The target is an ankyrin repeat protein from the hookworm Ancylostoma, possibly a single domain of it. The site is a largely hydrophobic surface formed by helices and neighboring loops, and the binder is a nanobody.

Target sequence: MVDQQDNNQETPMHLVCHNGYMEAVSLLHEFGARLDILDEEERVSLHRAASEGQTAVVRQLVKWDKRLMVHKDEHGNTPLHLAAEYGKGLCYE

Starting nanobody: EVQLVESGGGLVQAGGSLRLSCVASGITVSTAIIAWYRQPPGNERDWVATIVGERIKYADSVKGRFTVSRDNAKNTLYLQMNSLEPEDTATYYCWDLVRDIWGQGTLVTVSS

A model of the two together, with the target as the first chain:
Amino acid sequence: MVDQQDNNQETPMHLVCHNGYMEAVSLLHEFGARLDILDEEERVSLHRAASEGQTAVVRQLVKWDKRLMVHKDEHGNTPLHLAAEYGKGLCYE
Amino acid sequence: EVQLVESGGGLVQAGGSLRLSCVASGITVSTAIIAWYRQPPGNERDWVATIVGERIKYADSVKGRFTVSRDNAKNTLYLQMNSLEPEDTATYYCWDLVRDIWGQGTLVTVSS
């Protein structure tokens, strides 16, 4: 199934968003991959893209459903919080 | 280790048929999400088809001519190509899109 979860409750979409595989993200979406499934940390795929600074993926996911930007993971972090933390790391480097 | 190995390419005349194979090891094709891509000489890679479970989607340029199938006992994905045209000339690849693993490709040349 397109949304089959692994042992960490991650879907294919979580994995490809984390790794920034834009072509894979688009293909999975065409097959109806959901953007709102939670992994074991209560994260949607947008959290995974944001935490890794996958800017192209973040833009595409937000274009599809911007309401996901306010979803909080188990630590209370939104994708927006994670994107901001990634940017701070880059600034200090 | 995960590997994908394409085979079955060759020279064929326009209107002909070929069957390509993508043999997987280290993953199971029945649960994997695998796409066929092709790269015409001197051009960018083009999407051909993707299989997810029992669902298959095709590029408009190949619909009705190309068919994807699986043989789970051989852990193999096939691309049956019928009514081949010179524009189908390309190196054909299979891709595990979740793991970002590509095969080495197999060349198909369609002559007029």
């Amino acid at each position: 199934m397109v949304d089959q979860q692994d042992n960490n409750q991650e879907t294919p979409m979580h994995l490809v968003c984390h790794n920034g595989y834009m072509e894979a993200v688009s293909l999975l979406h065409e097959f109806g991959a959901r953007l709102d499934i939670l992994d074991e940390e209560e994260r949607v795929s947008l959290h995974r893209a944001a935490s890794e600074g996958q800017t192209a993926v973040v833009r595409q996911l937000v274009k599809w459903d911007k309401r996901l930007m306010v979803h909080k993971d188990e630590h209370g972090n939104t994708p927006l919080h994670l994107a901001a933390e990634y940017g701070k790391g880059l600034c200090y480097e | 280790e995960v590997q994908l190995v394409e085979s079955g390419g060759g020279l064929v005349q326009a209107g002909g048929s070929l069957r390509l194979s993508c043999v997987a090891s280290g993953i199971t094709v029945s649960t994997a999400i695998i796409a066929w891509y092709r790269q015409p000489p001197g051009n960018e890679r083009d999407w051909v088809a993707t299989i997810v479970g029992e669902r298959i989607k095709y590029a408009d340029s190949v619909k009705g001519r190309f068919t994807v199938s699986r043989d789970n006992a051989k852990n193999t994905l096939y691309l049956q190509m019928n009514s081949l045209e010179p524009e189908d000339t390309a190196t054909y690849y299979c891709w595990d899109l979740v793991r970002d693993i590509w095969g080495q490709g197999t060349l198909v040349t369609v002559s007029s």

Every structure and every change in binding described here is a computer prediction, with nothing measured. Residues are numbered sequentially along each chain, without an antibody numbering scheme. Each variant makes swaps in the template, meaning the best nanobody so far.

## Variant 1

What happens with R55->K and K57->S, when both CDR2 residues rest against target F31 and R55 also hydrogen-bonds to its backbone?

Computed binding goes down sharply, and no reliable pose emerges. Losing the arginine's hydrogen bond or the lysine's long carbon chain could loosen the hold on that ring.

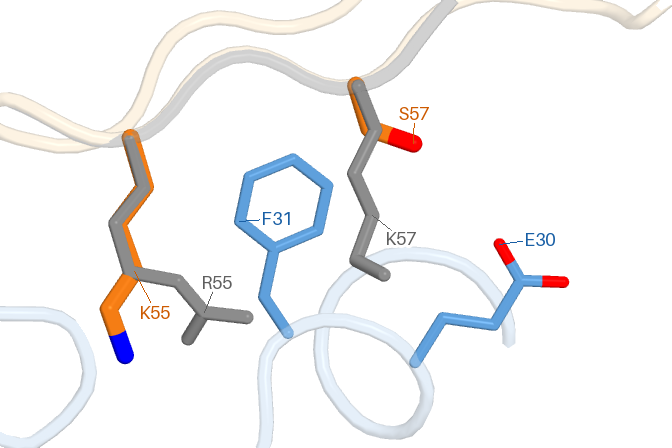
R55->K and K57->S near target E30 and F31, with old side chains gray, new ones orange and target residues blue. Only one of the repeated predictions is pictured each time, with dashes for its possible hydrogen bonds; the text counts only contacts that most of the models share.

## Variant 2

How does the nanobody respond to T50->I, beside target F31, and V98->F, where CDR3 meets target P12 and L15?

It is predicted to bind much worse and cannot be placed with confidence. Both swaps add hydrophobic bulk, perhaps more than these spots can hold.

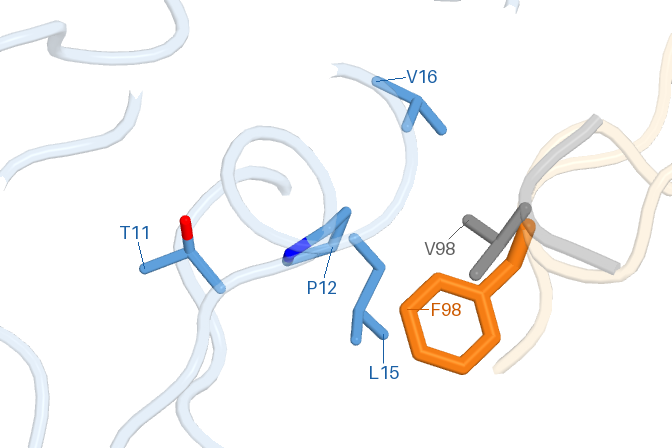
V98->F laid onto the template's pose, near target P12, L15 and V16.

## Variant 3

What about T50->I with I56->Y and D100->I? T50 contacts target F31, I56 grazes it, and D100 lies against target Y21.

Predicted affinity decreases greatly, leaving the pose uncertain. Isoleucine at 50 recurs in a loss and may fit poorly, though it is never tested alone.

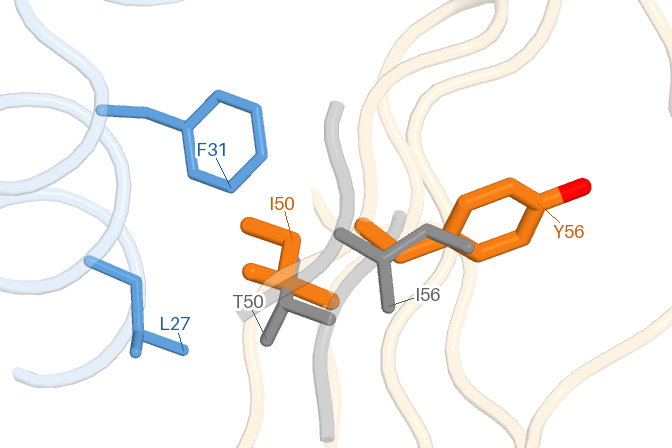
T50->I and I56->Y near target L27 and F31.

## Variant 4

What do V52->M and D100->N do, given that V52 touches target V2 and F31, and D100 touches target Y21?

The modelled interaction gets weaker. Both new residues keep those partners, but binder I33 loses target L28. The longer methionine may nudge the neighboring surfaces apart.

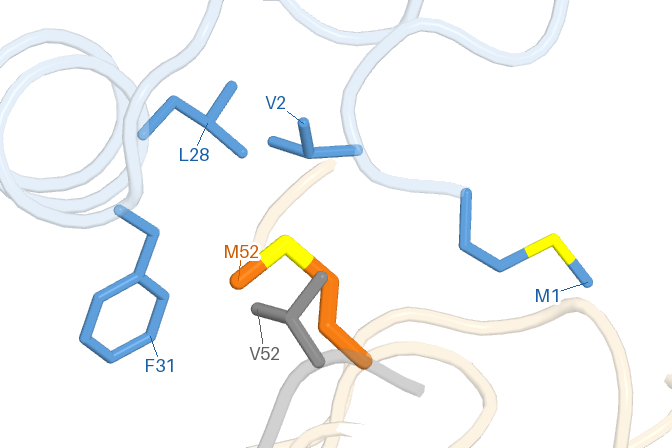
V52->M among target M1, V2, L28 and F31.

## Variant 5

How do V52->F, against target V2 and F31, and I56->M, at the fringe of target F31, fare together?

The pair is computed to be strongly unfavorable, with no dependable pose. A rigid ring may be too large for the space valine fills.

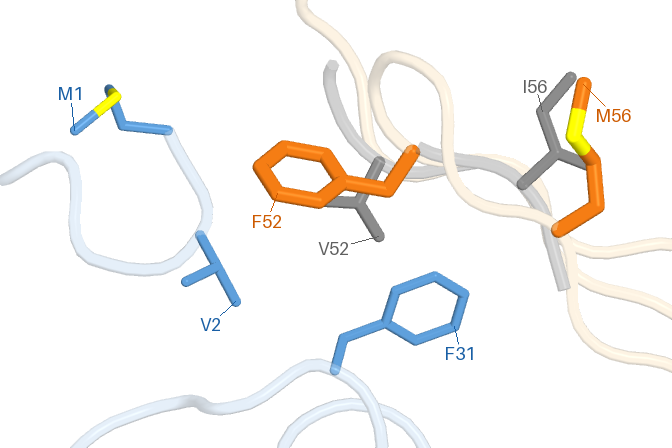
V52->F and I56->M near target M1, V2 and F31.

## Variant 6

What follows from I33->Y and R55->E? I33 in CDR1 contacts target P12 and L28, while R55 leans on target F31 and hydrogen-bonds to its backbone.

Predicted affinity increases, and this becomes the template. Y33 keeps target P12, gives up L28 and hydrogen-bonds to the backbone of M1. E55 still touches target F31, without the hydrogen bond. Tyrosine's reach and hydroxyl plausibly anchor the start of the target chain, although either swap could contribute.

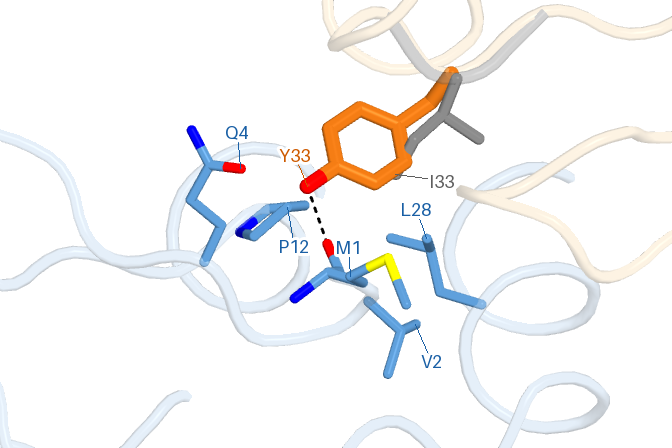
I33->Y among target M1, V2, Q4, P12 and L28.

## Variant 7

What is the effect of E54->D, at a position with no lasting target contact, plus K57->T, against target F31?

The variant is predicted to bind far worse and has no trustworthy pose. As in variant 1, shortening K57 may remove a carbon chain that covers the target's ring.

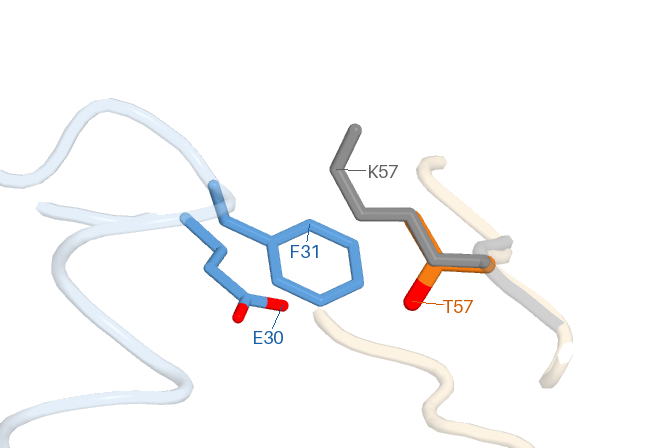
K57->T laid onto the template's pose, beside target E30 and F31.

## Variant 8

What comes of I56->M, L97->F and R99->G? L97 in CDR3 sits on target A24, L27 and L28, while I56 only brushes target F31 and R99 target Y21.

Computed binding drops steeply. F97 keeps the leucine's partners, and M56 and G99 make no stable contact. The contacts explain little, but glycine may leave CDR3 too flexible.

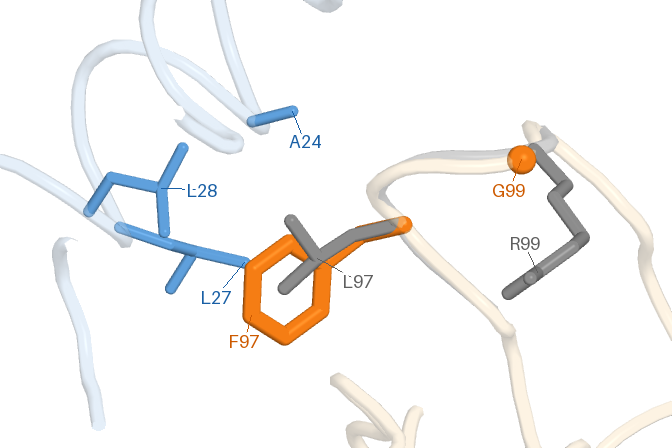
L97->F and R99->G with target A24, L27 and L28.

## Variant 9

What if Y33->F accompanies G53->F? Y33 touches target P12 and hydrogen-bonds to the backbone of target M1, which G53 just reaches.

The modelled interaction gets much weaker. F33 contacts target V2, P12 and L28 but lacks the hydrogen bond, F53 rests on target M1, and binder V98 loses target P12. The missing hydroxyl, bulk in place of glycine, or both may be responsible.

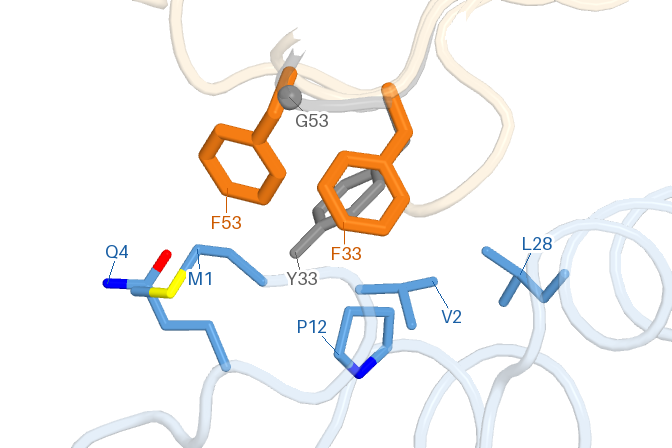
Y33->F and G53->F near target M1, V2, P12 and L28.

## Variant 10

How do T31->K, which has no regular partner on the target, and D100->N, against target Y21, affect the complex?

Computed binding goes up, and both swaps join the template. K31 makes no stable contact and N100 stays on target Y21, so the contacts leave the gain unexplained. Both swaps make the binder's charge more positive, which may suit this acidic target. D100->N also appears in variant 4, hinting that V52->M is the liability there.

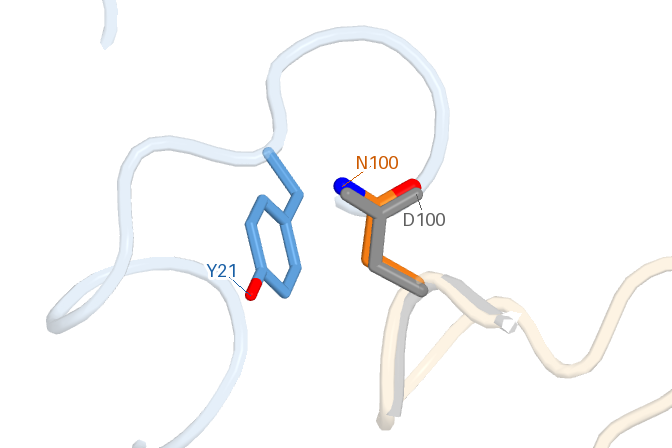
D100->N beside target Y21.

## Variant 11

Where do Y33->N and V98->I lead? Y33 now contacts target M1 and P12 while keeping its hydrogen bond, and V98 meets target P12, L15 and V16.

Predicted affinity decreases. N33 only skims target P12, I98 trades target V16 for L28, and binder L97 loses target L27. Asparagine seems too short to do the tyrosine's job, and isoleucine may reposition CDR3.

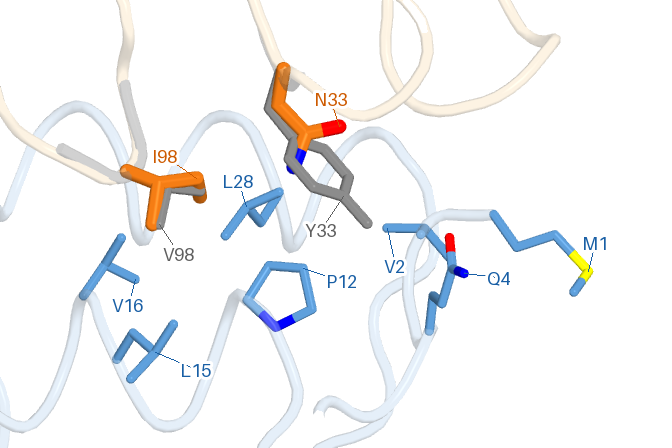
V98->I and Y33->N near target M1, P12, L15, V16 and L28.

## Variant 12

What happens when T50->R, E55->L and K57->R replace residues that all border target F31?

The combination is computed to be highly unfavorable, and no convincing pose forms. Two bulky, charged arginines may crowd the ring and repel each other.

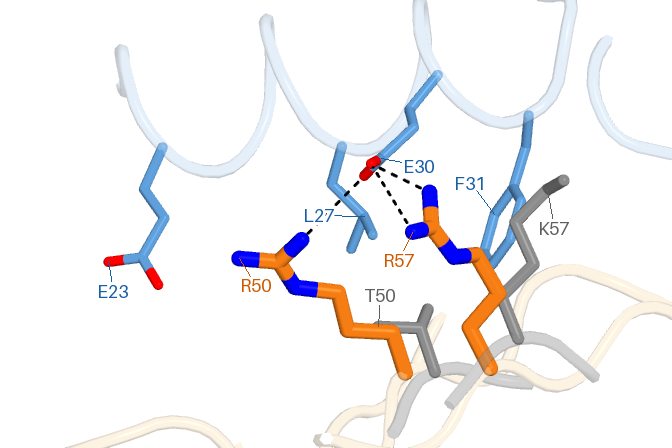
T50->R and K57->R near target E23, L27, E30 and F31.

## Variant 13

What about K57->M, V98->A and R99->Y? K57 lies along target F31, V98 covers target P12, L15 and V16, and R99 grazes target Y21.

The variant is predicted to bind much worse, with its placement unresolved. Alanine probably underfills the valine's patch, though the two lost positive charges could also matter.

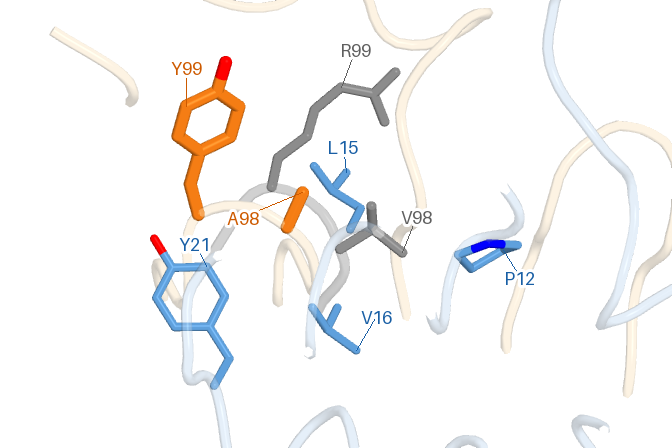
V98->A and R99->Y near target P12, L15, V16 and Y21.

## Variant 14

How does CDR3 take V98->I, on target P12, L15 and V16, together with N100->G, on target Y21?

Computed binding goes down a long way. I98 loses target V16 and G100 scarcely reaches target Y21, although binder K57 gains target E30. Both isoleucine variants lose target V16, suggesting a poorer fit, and glycine has no side chain to lay against a ring.

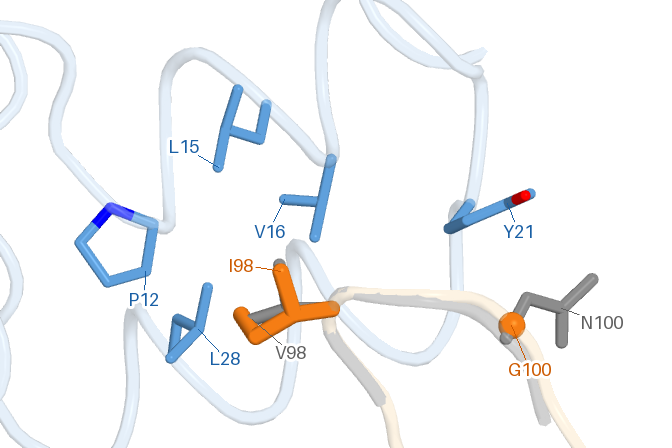
V98->I and N100->G near target P12, L15, V16 and Y21.

## Variant 15

What results from Y33->R, V52->T and R99->G? Y33 holds target M1 and P12, V52 contacts target M1, V2 and F31, and R99 brushes target Y21.

The modelled interaction gets far weaker, with no credible pose. Charge and polarity may be costly in these mostly nonpolar spots, and glycine may again loosen CDR3.

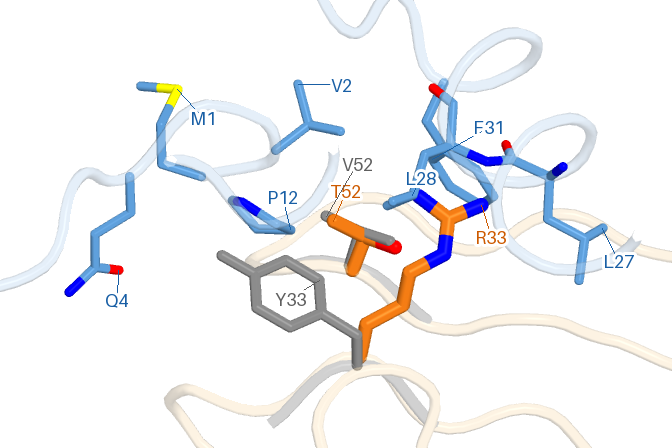
Y33->R and V52->T laid onto the template's pose, near target M1, V2, P12 and F31.

## Variant 16

What do I34->M, I56->V and L97->F bring? I34 has no stable target contact, I56 skims target F31, and L97 sits on target A24, L27 and L28.

The variant is predicted to bind better and becomes the template. F97 keeps the same partners, while M34 and V56 make no lasting contact. Binder W47 loses target L27, and binder W95 loses target A24. The larger ring may cover the helix more fully, or the other swaps may help shape the loops. Since variant 8 also carries F97, its loss more likely reflects I56->M or R99->G.

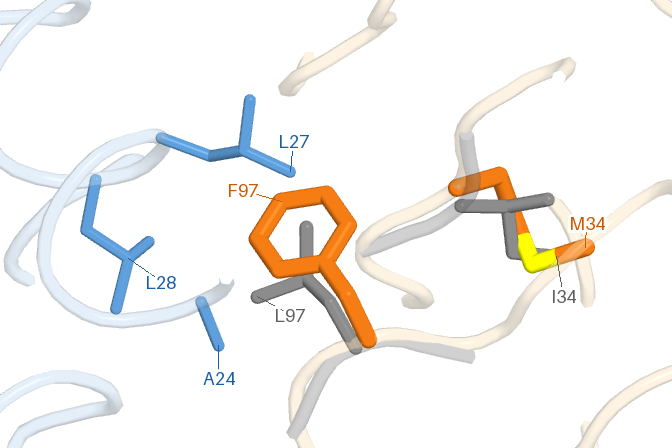
L97->F and I34->M with target A24, L27 and L28.

## Variant 17

What if two polar residues touching target F31 turn hydrophobic, through T50->L and E55->I?

Predicted affinity decreases sharply, and the nanobody shifts. L50 keeps target F31, while I55 moves to target M1. Binder W47 gains target F31 and binder W95 regains target A24, but hydrogen bonds vanish from binder Y33 to target M1 and from framework Y37 to target E23. The new nonpolar contacts apparently cannot make up for those anchors.

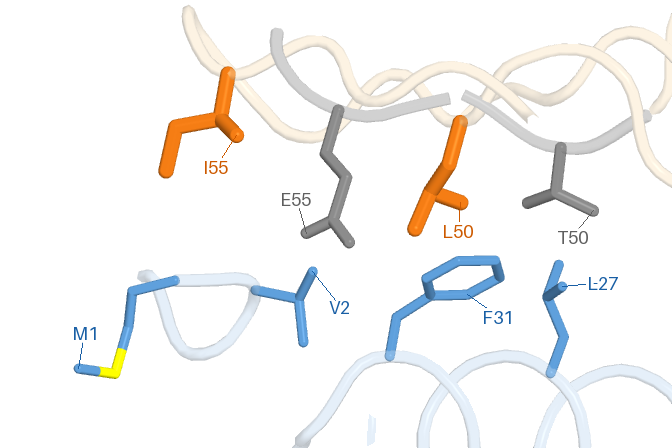
T50->L and E55->I near target M1, V2, L27 and F31.

## Variant 18

What does restoring two starting residues with Y33->I and F97->L do? Y33 holds target M1 and P12, and F97 covers target A24, L27 and L28.

Computed binding goes down. I33 touches target P12 and L28 without the hydrogen bond, and L97 keeps the ring's partners. Binder W47 and W95 recover target L27 and A24, respectively. This supports the aromatic pair without separating their contributions.

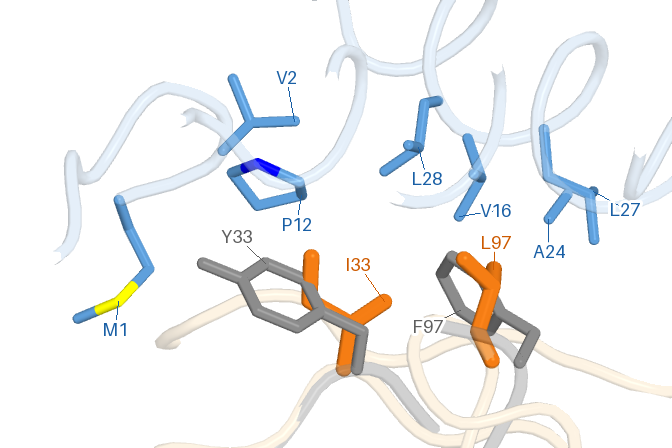
F97->L and Y33->I near target M1, P12, A24, L27 and L28.

## Variant 19

How do G53->I, F97->V and R99->V play out? F97 rests on target A24, L27 and L28, while G53 lightly touches target M1 and R99 target Y21.

The set is computed to be very unfavorable, and no reliable pose remains. Valine at 97 may be too small to span the helix, and branched side chains at 53 and 99 could distort their loops.

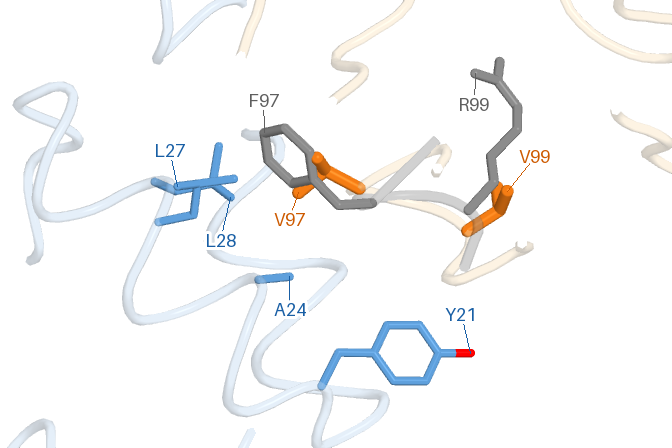
F97->V and R99->V near target Y21, A24, L27 and L28.

## The design and its target

The best design is variant 16, which is predicted to bind far better than the start and has a confidently modelled interface. It carries T31->K, I33->Y, I34->M, R55->E, I56->V, L97->F and D100->N.

Its sequence: EVQLVESGGGLVQAGGSLRLSCVASGITVSKAYMAWYRQPPGNERDWVATIVGEEVKYADSVKGRFTVSRDNAKNTLYLQMNSLEPEDTATYYCWDFVRNIWGQGTLVTVSS

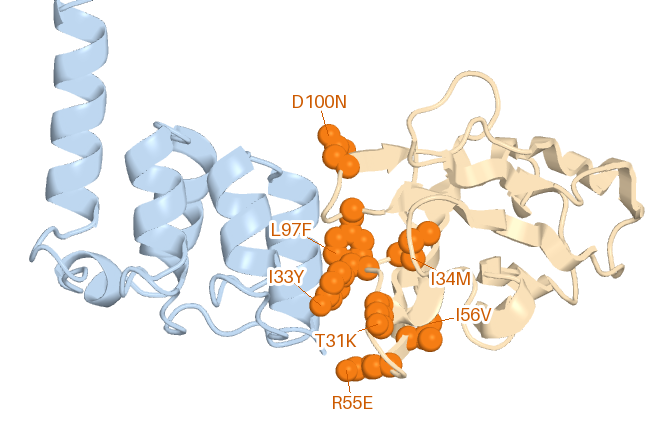
The whole final complex, with the target pale blue, the binder pale orange and side chains that differ from the start as orange spheres.

The predictions favor closely fitted hydrophobic contacts supported by hydrogen bonds. In CDR3, that means phenylalanine at 97 over target A24, L27 and L28, a compact valine at 98 on target L15 and V16, and a neutral asparagine at 100 against target Y21. Tyrosine at 33 combines a ring for target M1 and P12 with a hydroxyl for the M1 backbone. Two unvaried binder residues also take part: Y37 hydrogen-bonds to target E23, and W95 contacts target E23 and L27.

Around target F31, the predictions favor small side chains at binder T50 and V52, with longer, charged ones at E55 and K57.

Because swaps always come in groups, the cautions are inferences. The predictions argue against adding bulk at 50, 52 or 53, resizing V98, removing the hydroxyl of Y33, or putting glycine at 100. They also favor keeping K57 and R99: every variant that replaces either is predicted to bind far worse, even though R99 hardly touches the target.